# Designing a minibinder for S-adenosylmethionine decarboxylase proenzyme

The target is S-adenosylmethionine decarboxylase proenzyme from Pseudomonadota.

Target sequence: MAQTPFAPGLHLLLDLYGATHLDAVAELECVLRRAAERAGATVIASHFKHFGGGGGVTGLVLLAESHISIHTWPEIGFAAVDIFMCGAARPDLAWQEIEAALKPTRTHLSRIERGTDHLNQASHPAL

Starting binder sequence: GVLMEIKKEFPNGFELEAKLELENGKRWVRISLFDPDGKQEWLLFLLKEEYTEAIVDMATEDLSEYVDEDKAREFLKSVKKIVKQ

Computed backbone of the complex, before any changes:
């Protein structure tokens, strides 16, 4: 009988190419906060900083369940987004919201389950 | 909705804005920094209960890149006093 390892959370890493709004603190915060809410996550705080002089934005939305973070390079149209969620949250919905708002021309997505090696070593019985 | 708002304009044209907002039955603090052209450069948004002295210290350090540190700290402490009412 096959057993799927339990993982504490799912990490989605989004490389967004040709994206828009990459120097806009207010818009990026709104997008990421809305993405977290759409995923069913509970927002605790957010913090965003623009580096001036045509630089990018670094931002974090802290969630009860994890986080969403972003770093942007407006000069090349690139954003690196990190979505980590656990429990009943739906990180695929956060991804959808972010793509709809930032309108990248191409997205590269990586999915990483966190904690599977611990569970494979643990005394987790076959069920 | 916005329950309260205070602002401080700095000699270099930057402006700090703090809002106490009511959303979904919870009270939130939103602190924003705007450059002289009105572009937002910095944002902190959190539950009012999380607006602690450690947050004031962190925010002061960040804001000192843009505006006078002592005046930024004074503003953030005045926000903390208002938020506790």

All structures and changes in binding described here are computed predictions, not measurements.

## Step 1: Glu41Asn, Leu43Tyr and Phe45Arg

Swapping Glu41Asn, Leu43Tyr and Phe45Arg into the starting binder, the first parent, is predicted to weaken binding. All three lie on the binder's fourth strand and keep their backbone hydrogen bonds to the target. Tyr43 gains contact with target Val25, but Asn41 loses the side-chain interactions with target His50, and Arg45 puts a positive charge beside target Arg33. Binder Arg30 also loses its salt bridge to target Glu29. No single swap can be blamed, and none is kept.

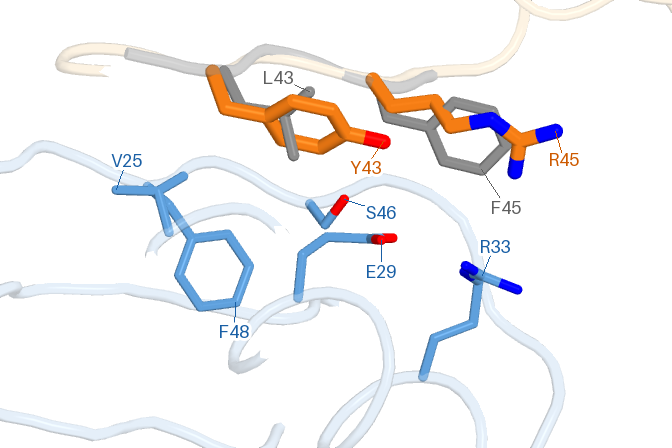
Leu43Tyr and Phe45Arg near target Val25, Glu29 and Arg33, with old side chains gray, new ones orange and target residues blue. Only one of the repeated predictions is pictured each time, with dashes for its possible hydrogen bonds; the description keeps to bonds found in a majority of the models.

## Step 2: Leu43Ser

Leu43Ser leaves predicted binding about the same. Leucine rests against target Glu29 and Phe48, whereas serine offers Glu29 a hydrogen bond, with the backbone pairing intact. The polar contact may make up for the lost packing. The parent stays.

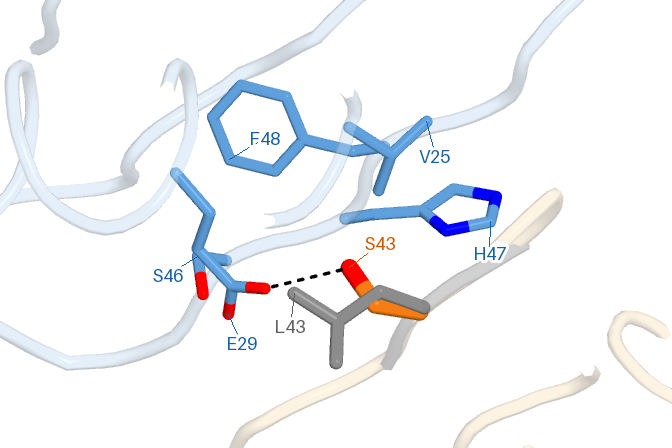
Leu43Ser beside target Glu29, His47 and Phe48.

## Step 3: Trp28Phe, Leu43Asn and Leu46Val

With Trp28Phe, Leu43Asn and Leu46Val, computed binding goes up. Asn43 still lies against target Glu29 and trades packing against target Phe48 for another hydrogen bond to that residue's backbone. Phe28, on the third strand, only grazes target Val43 and Ile44, as tryptophan did, and Val46 maintains contact with target Ala45.

Elsewhere, binder Gln40 reaches target Ala26, while binder Leu47 settles against target Ile44 and bonds to its backbone. Smaller side chains may let the strands pair over a longer stretch, though the swaps' contributions cannot be separated. This design becomes the parent.

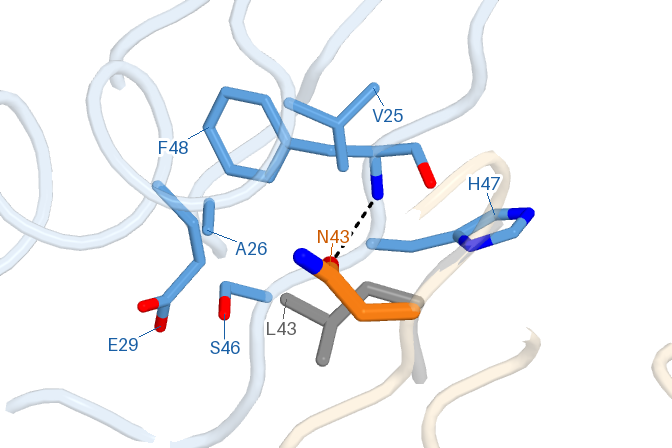
Leu43Asn with target Glu29, His47 and Phe48.

## Step 4: Gln40Val

Gln40Val makes little difference to predicted binding. From the loop before the binder's fourth strand, either side chain touches Val25 and Ala26 on a target helix, so glutamine's amide seems dispensable. The parent keeps Gln40.

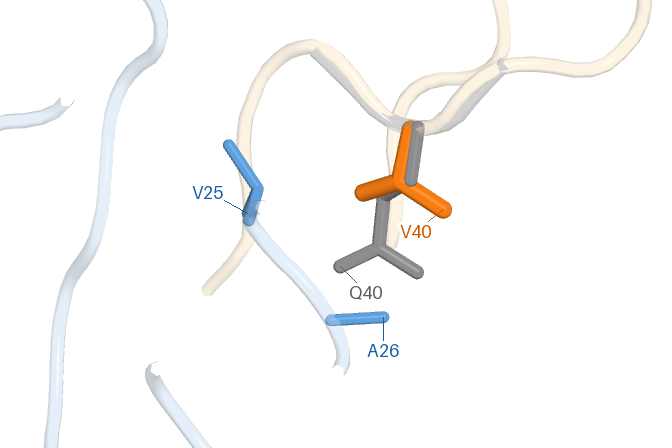
Gln40Val next to target Val25 and Ala26.

## Step 5: Arg30Gln

The swap Arg30Gln is predicted to impair binding. Arginine, on the binder's third strand, forms a salt bridge with target Glu29, while neutral glutamine merely brushes target Arg33. The bridge appears to be worth more than any relief from separating two arginines, and Arg30 stays.

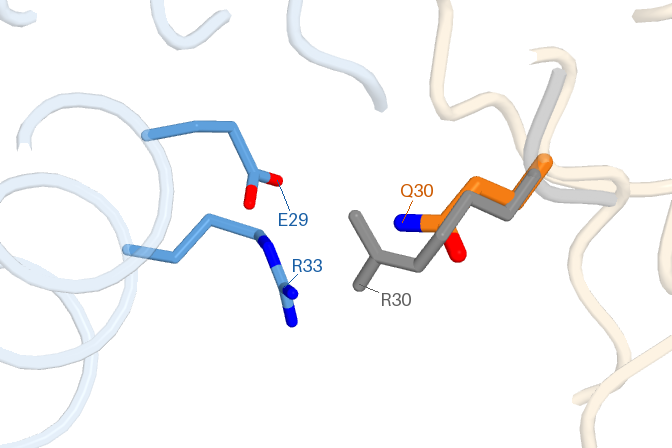
Arg30Gln with target Glu29 and Arg33.

## Step 6: Gln40Phe

After Gln40Phe, predicted binding is much weaker. The binder can no longer be placed reliably on the target, so its new contacts are unknown. A rigid ring may fit poorly where glutamine meets target Val25 and Ala26. The swap is dropped.

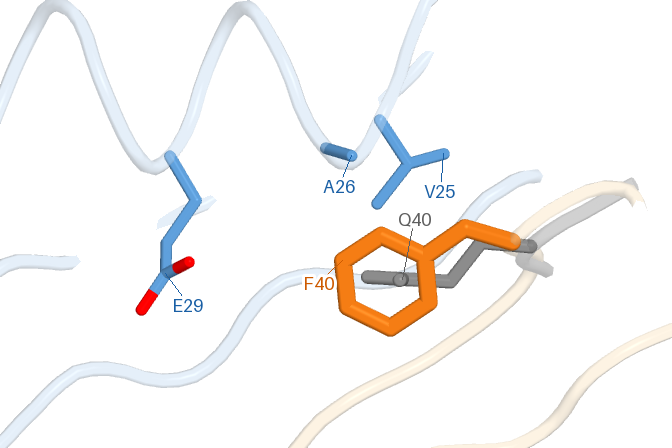
Gln40Phe with target Val25, Ala26 and Glu29.

## Step 7: Lys39Glu, Gln40Ala and Asn43Leu

Together, Lys39Glu, Gln40Ala and Asn43Leu leave computed binding roughly level. Loop residue 39 loses its faint contact with target Asp23 and His50, and Ala40 reaches target Val25 but not Ala26. Leu43 stays against target Glu29 but lacks asparagine's extra hydrogen bond to the target Phe48 backbone. These changes may be minor or may offset one another. The parent is retained.

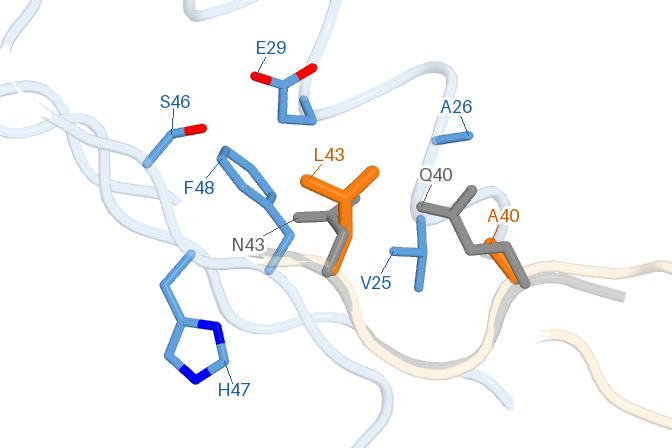
Asn43Leu and Gln40Ala near target Val25, Ala26, Glu29 and Phe48.

## Step 8: Asn43Trp

Computed binding goes down sharply with Asn43Trp. No dependable model of the complex emerges to explain why. Asparagine sits close to target Glu29 and the Phe48 backbone, where a bulky indole plausibly lacks room. Asn43 stays.

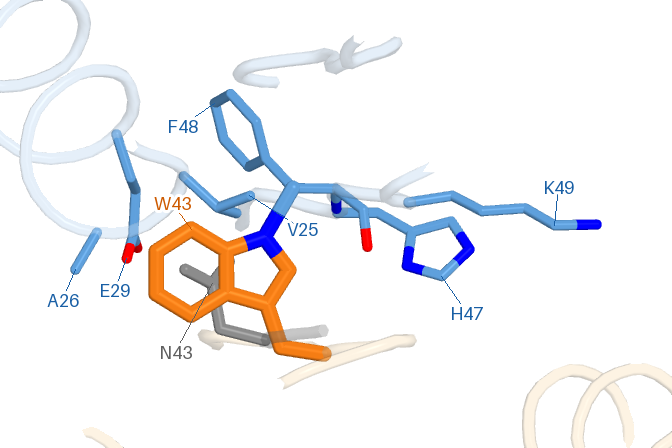
Asn43Trp with target Val25, Glu29 and Phe48.

## Step 9: Asn43Arg

Asn43Arg is predicted to weaken binding greatly. Arginine touches target Ala26 and forms a salt bridge with Glu29, but it also approaches the target's positive Arg33. The backbone's hydrogen bond to target His47 and asparagine's extra bond to target Phe48 both disappear. Repulsion and lost hydrogen bonds probably outweigh the new bridge, and the swap is discarded.

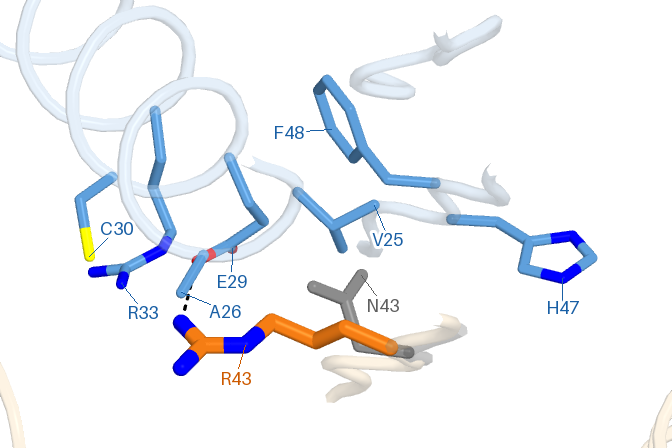
Asn43Arg among target Ala26, Glu29, Arg33 and Phe48.

## Step 10: Gln40Tyr

With Gln40Tyr, predicted binding is weaker. Tyrosine preserves contact with target Val25 and Ala26, and binder Lys39 now leans on target His50, but binder Asn43 loses its packing against target Glu29. Taken with step 6, this suggests that an aromatic ring here disturbs the neighboring fit. The parent stands.

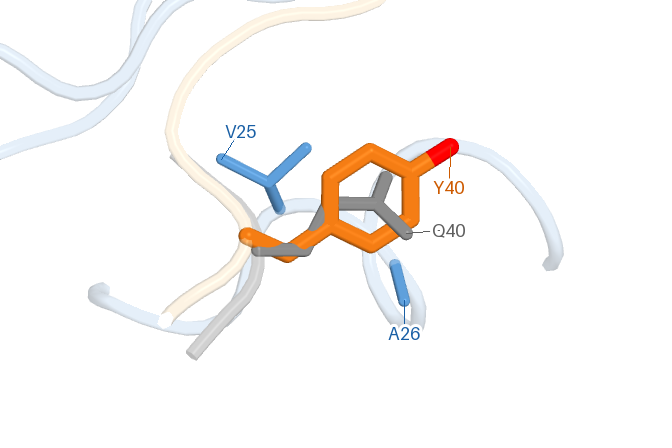
Gln40Tyr beside target Val25 and Ala26.

## Step 11: Gln40Pro, Asn43Ala and Phe45Glu

Combining Gln40Pro, Asn43Ala and Phe45Glu is predicted to impair binding severely. In the parent, these positions meet Val25, Ala26, Glu29 and Arg33 along the target helix, but the variant's placement is too uncertain to compare. Proline restricts the backbone and alanine cannot make asparagine's side-chain hydrogen bond, yet the cause remains unresolved. All three swaps are dropped.

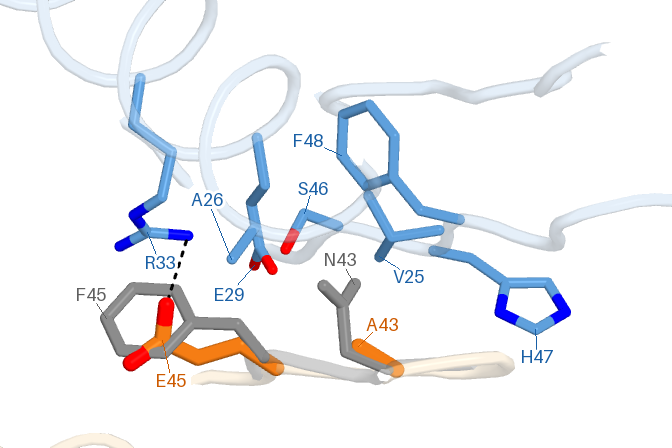
Asn43Ala and Phe45Glu with target Glu29, Arg33, Ser46 and Phe48.

## Step 12: Phe45Ser

Phe45Ser is predicted to strengthen binding. Serine gives up the ring's contact with target Arg33 while keeping the backbone hydrogen bond to target Ser46. Nearby, binder Phe28 now nestles against target Val43, and binder Asn43 gains a hydrogen bond to target Glu29. Removing bulk may allow these neighbors to seat better. The Ser45 design is the new parent.

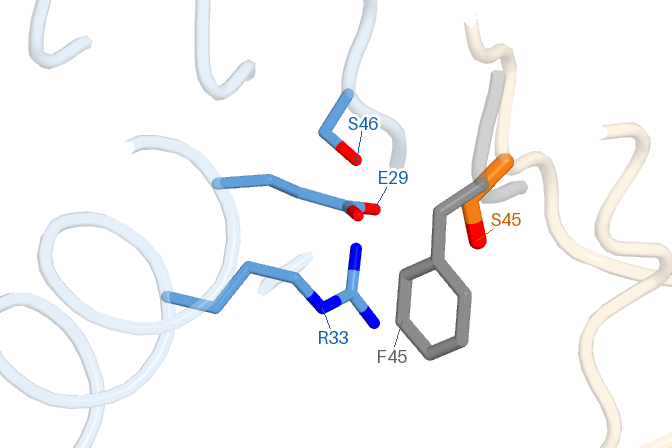
Phe45Ser near target Glu29, Arg33 and Ser46.

## Step 13: Lys8Ile

Predicted binding is essentially unchanged by Lys8Ile. Neither residue, on the binder's first strand, makes lasting contact with the target. A hydrogen bond appears between binder Lys39 and the backbone of target Asp23, without evident benefit. Lys8 is retained.

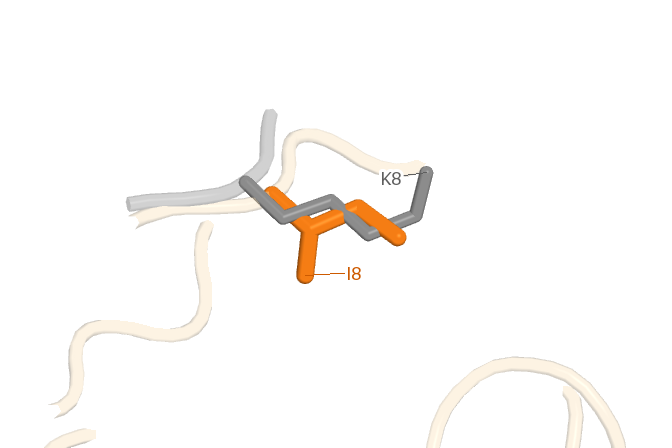
Lys8Ile, with no target residue close enough to draw.

## Step 14: Lys39His

With Lys39His, computed binding holds about steady. The parent's lysine only skims target Asp23 and His50, so little seems to be lost when histidine finds no stable partner. Binder Lys26 gains contact with target Thr42, but the swap is not carried forward.

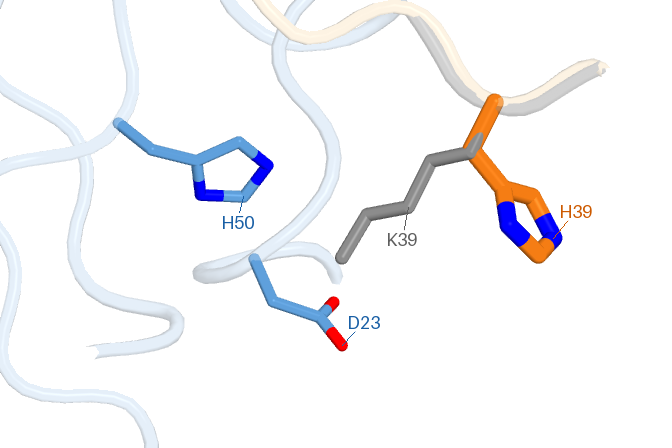
Lys39His with target Asp23 and His50.

## Step 15: Glu65Lys

The charge reversal Glu65Lys has no clear effect on predicted binding. It puts a positive charge on the binder's helix near target Lys49, which glutamate scarcely contacts in this parent. Two flexible lysines may be able to limit their repulsion. Glu65 stays.

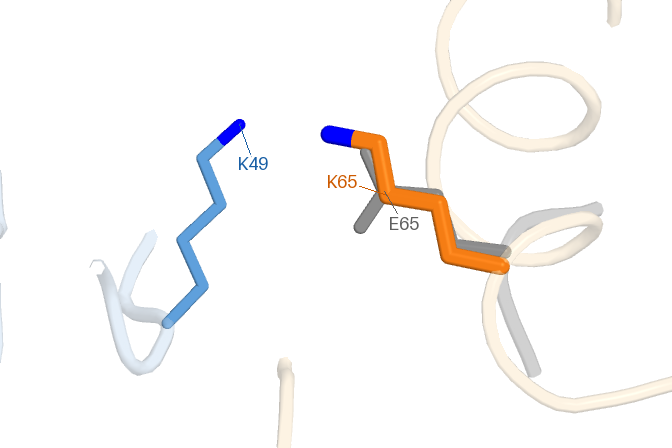
Glu65Lys near target Lys49.

## Step 16: Phe28Met

Computed binding goes down with Phe28Met. Methionine loses the ring's contact with target Val43 and makes only glancing contact with target Arg33 and Ile44. Binder Asn43 gains packing against target Phe48, and binder Tyr66 bonds to the target His50 backbone, but these gains apparently fall short. A flat ring may cover Val43 better than a flexible chain does. Phe28 is kept.

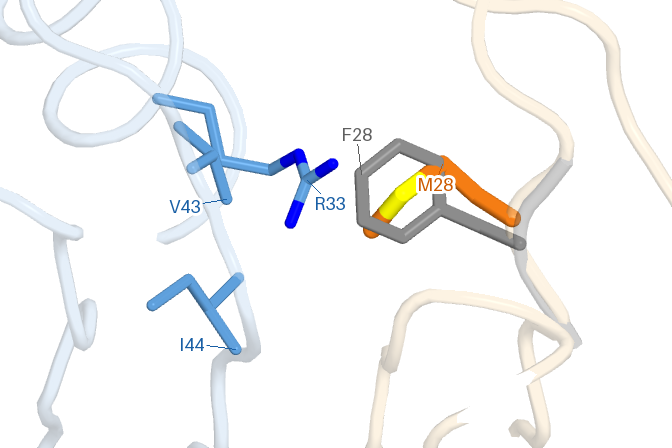
Phe28Met with target Arg33, Val43 and Ile44.

## Step 17: Asn24Asp, Glu41Leu and Asn43Leu

Asn24Asp, Glu41Leu and Asn43Leu are jointly predicted to weaken binding. In a binder loop, Asp24 replaces a hydrogen bond to target Glu37 with a close approach of negative charges. Leu41 still touches target His50 but loses the side-chain hydrogen bond. Leu43 gains contact with target Val25 while shedding hydrogen bonds to Glu29 and His47 and the extra one to Phe48. Binder Gln40 also slips off target Ala26. The lost polar interactions probably matter, although their shares are unknown. The parent remains.

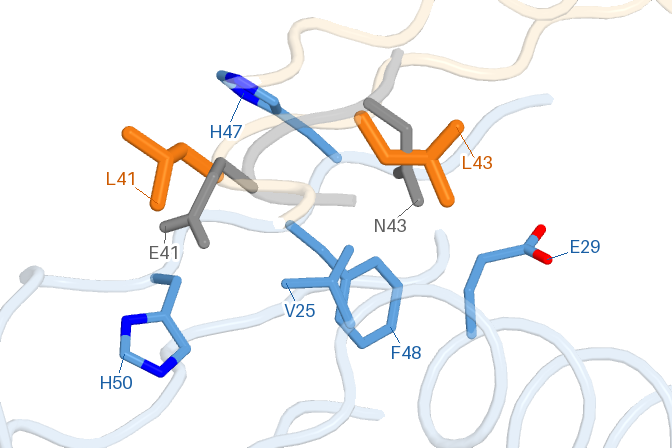
Asn43Leu and Glu41Leu near target Val25, Glu29, Phe48 and His50.

## Step 18: Leu33Ile

With Leu33Ile, predicted binding is stronger. This third-strand position has no persistent contact with the target before or after the swap. Elsewhere, binder Lys39 gains a hydrogen bond to the target Asp23 backbone and binder Tyr66 gains one to target Lys49, while binder Asn43 loses its packing against target Glu29. Isoleucine favors strands and might adjust the binder's fold, but direct contacts do not explain the result. The swap is kept.

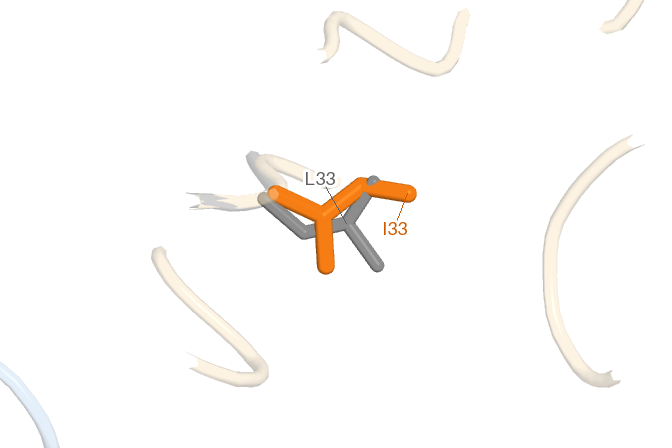
Leu33Ile, with no target residue near enough to show.

## The final design and what the target favors

The best design carries Trp28Phe, Leu33Ile, Leu43Asn, Phe45Ser and Leu46Val, and its predicted binding is far stronger than the starting binder's.

Final binder sequence: GVLMEIKKEFPNGFELEAKLELENGKRFVRISIFDPDGKQEWNLSVLKEEYTEAIVDMATEDLSEYVDEDKAREFLKSVKKIVKQ

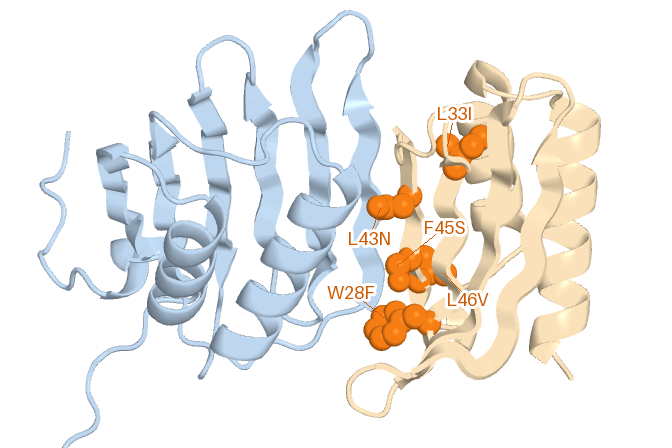
The final complex, with the target pale blue, the binder pale orange and side chains that differ from the start as orange spheres.

The predictions favor a binder strand whose residues 41, 43, 45 and 47 pair through their backbones with target His50, Phe48, Ser46 and Ile44. Polar side chains suit much of this strand: in the final model, Glu41 hydrogen-bonds to target His50, Asn43 to target Glu29 and Ser45 to target Arg33. Position 43 also tolerates serine or leucine in earlier designs. Binder Trp42, Leu44, Asp62, Glu65 and Tyr66 gather around target His47 and Lys49.

Around that strand, the predictions favor Arg30 opposite target Glu29, phenylalanine at 28 against target Val43, a modest nonaromatic side chain at 40, and isoleucine at 33, outside the interface. They argue against tryptophan or arginine at 43, aromatic rings at 40 and removal of the Arg30 salt bridge. Less certainly, since the evidence comes from combined swaps, they also disfavor adding positive charge at 45, beside target Arg33, or negative charge at 24, beside target Glu37.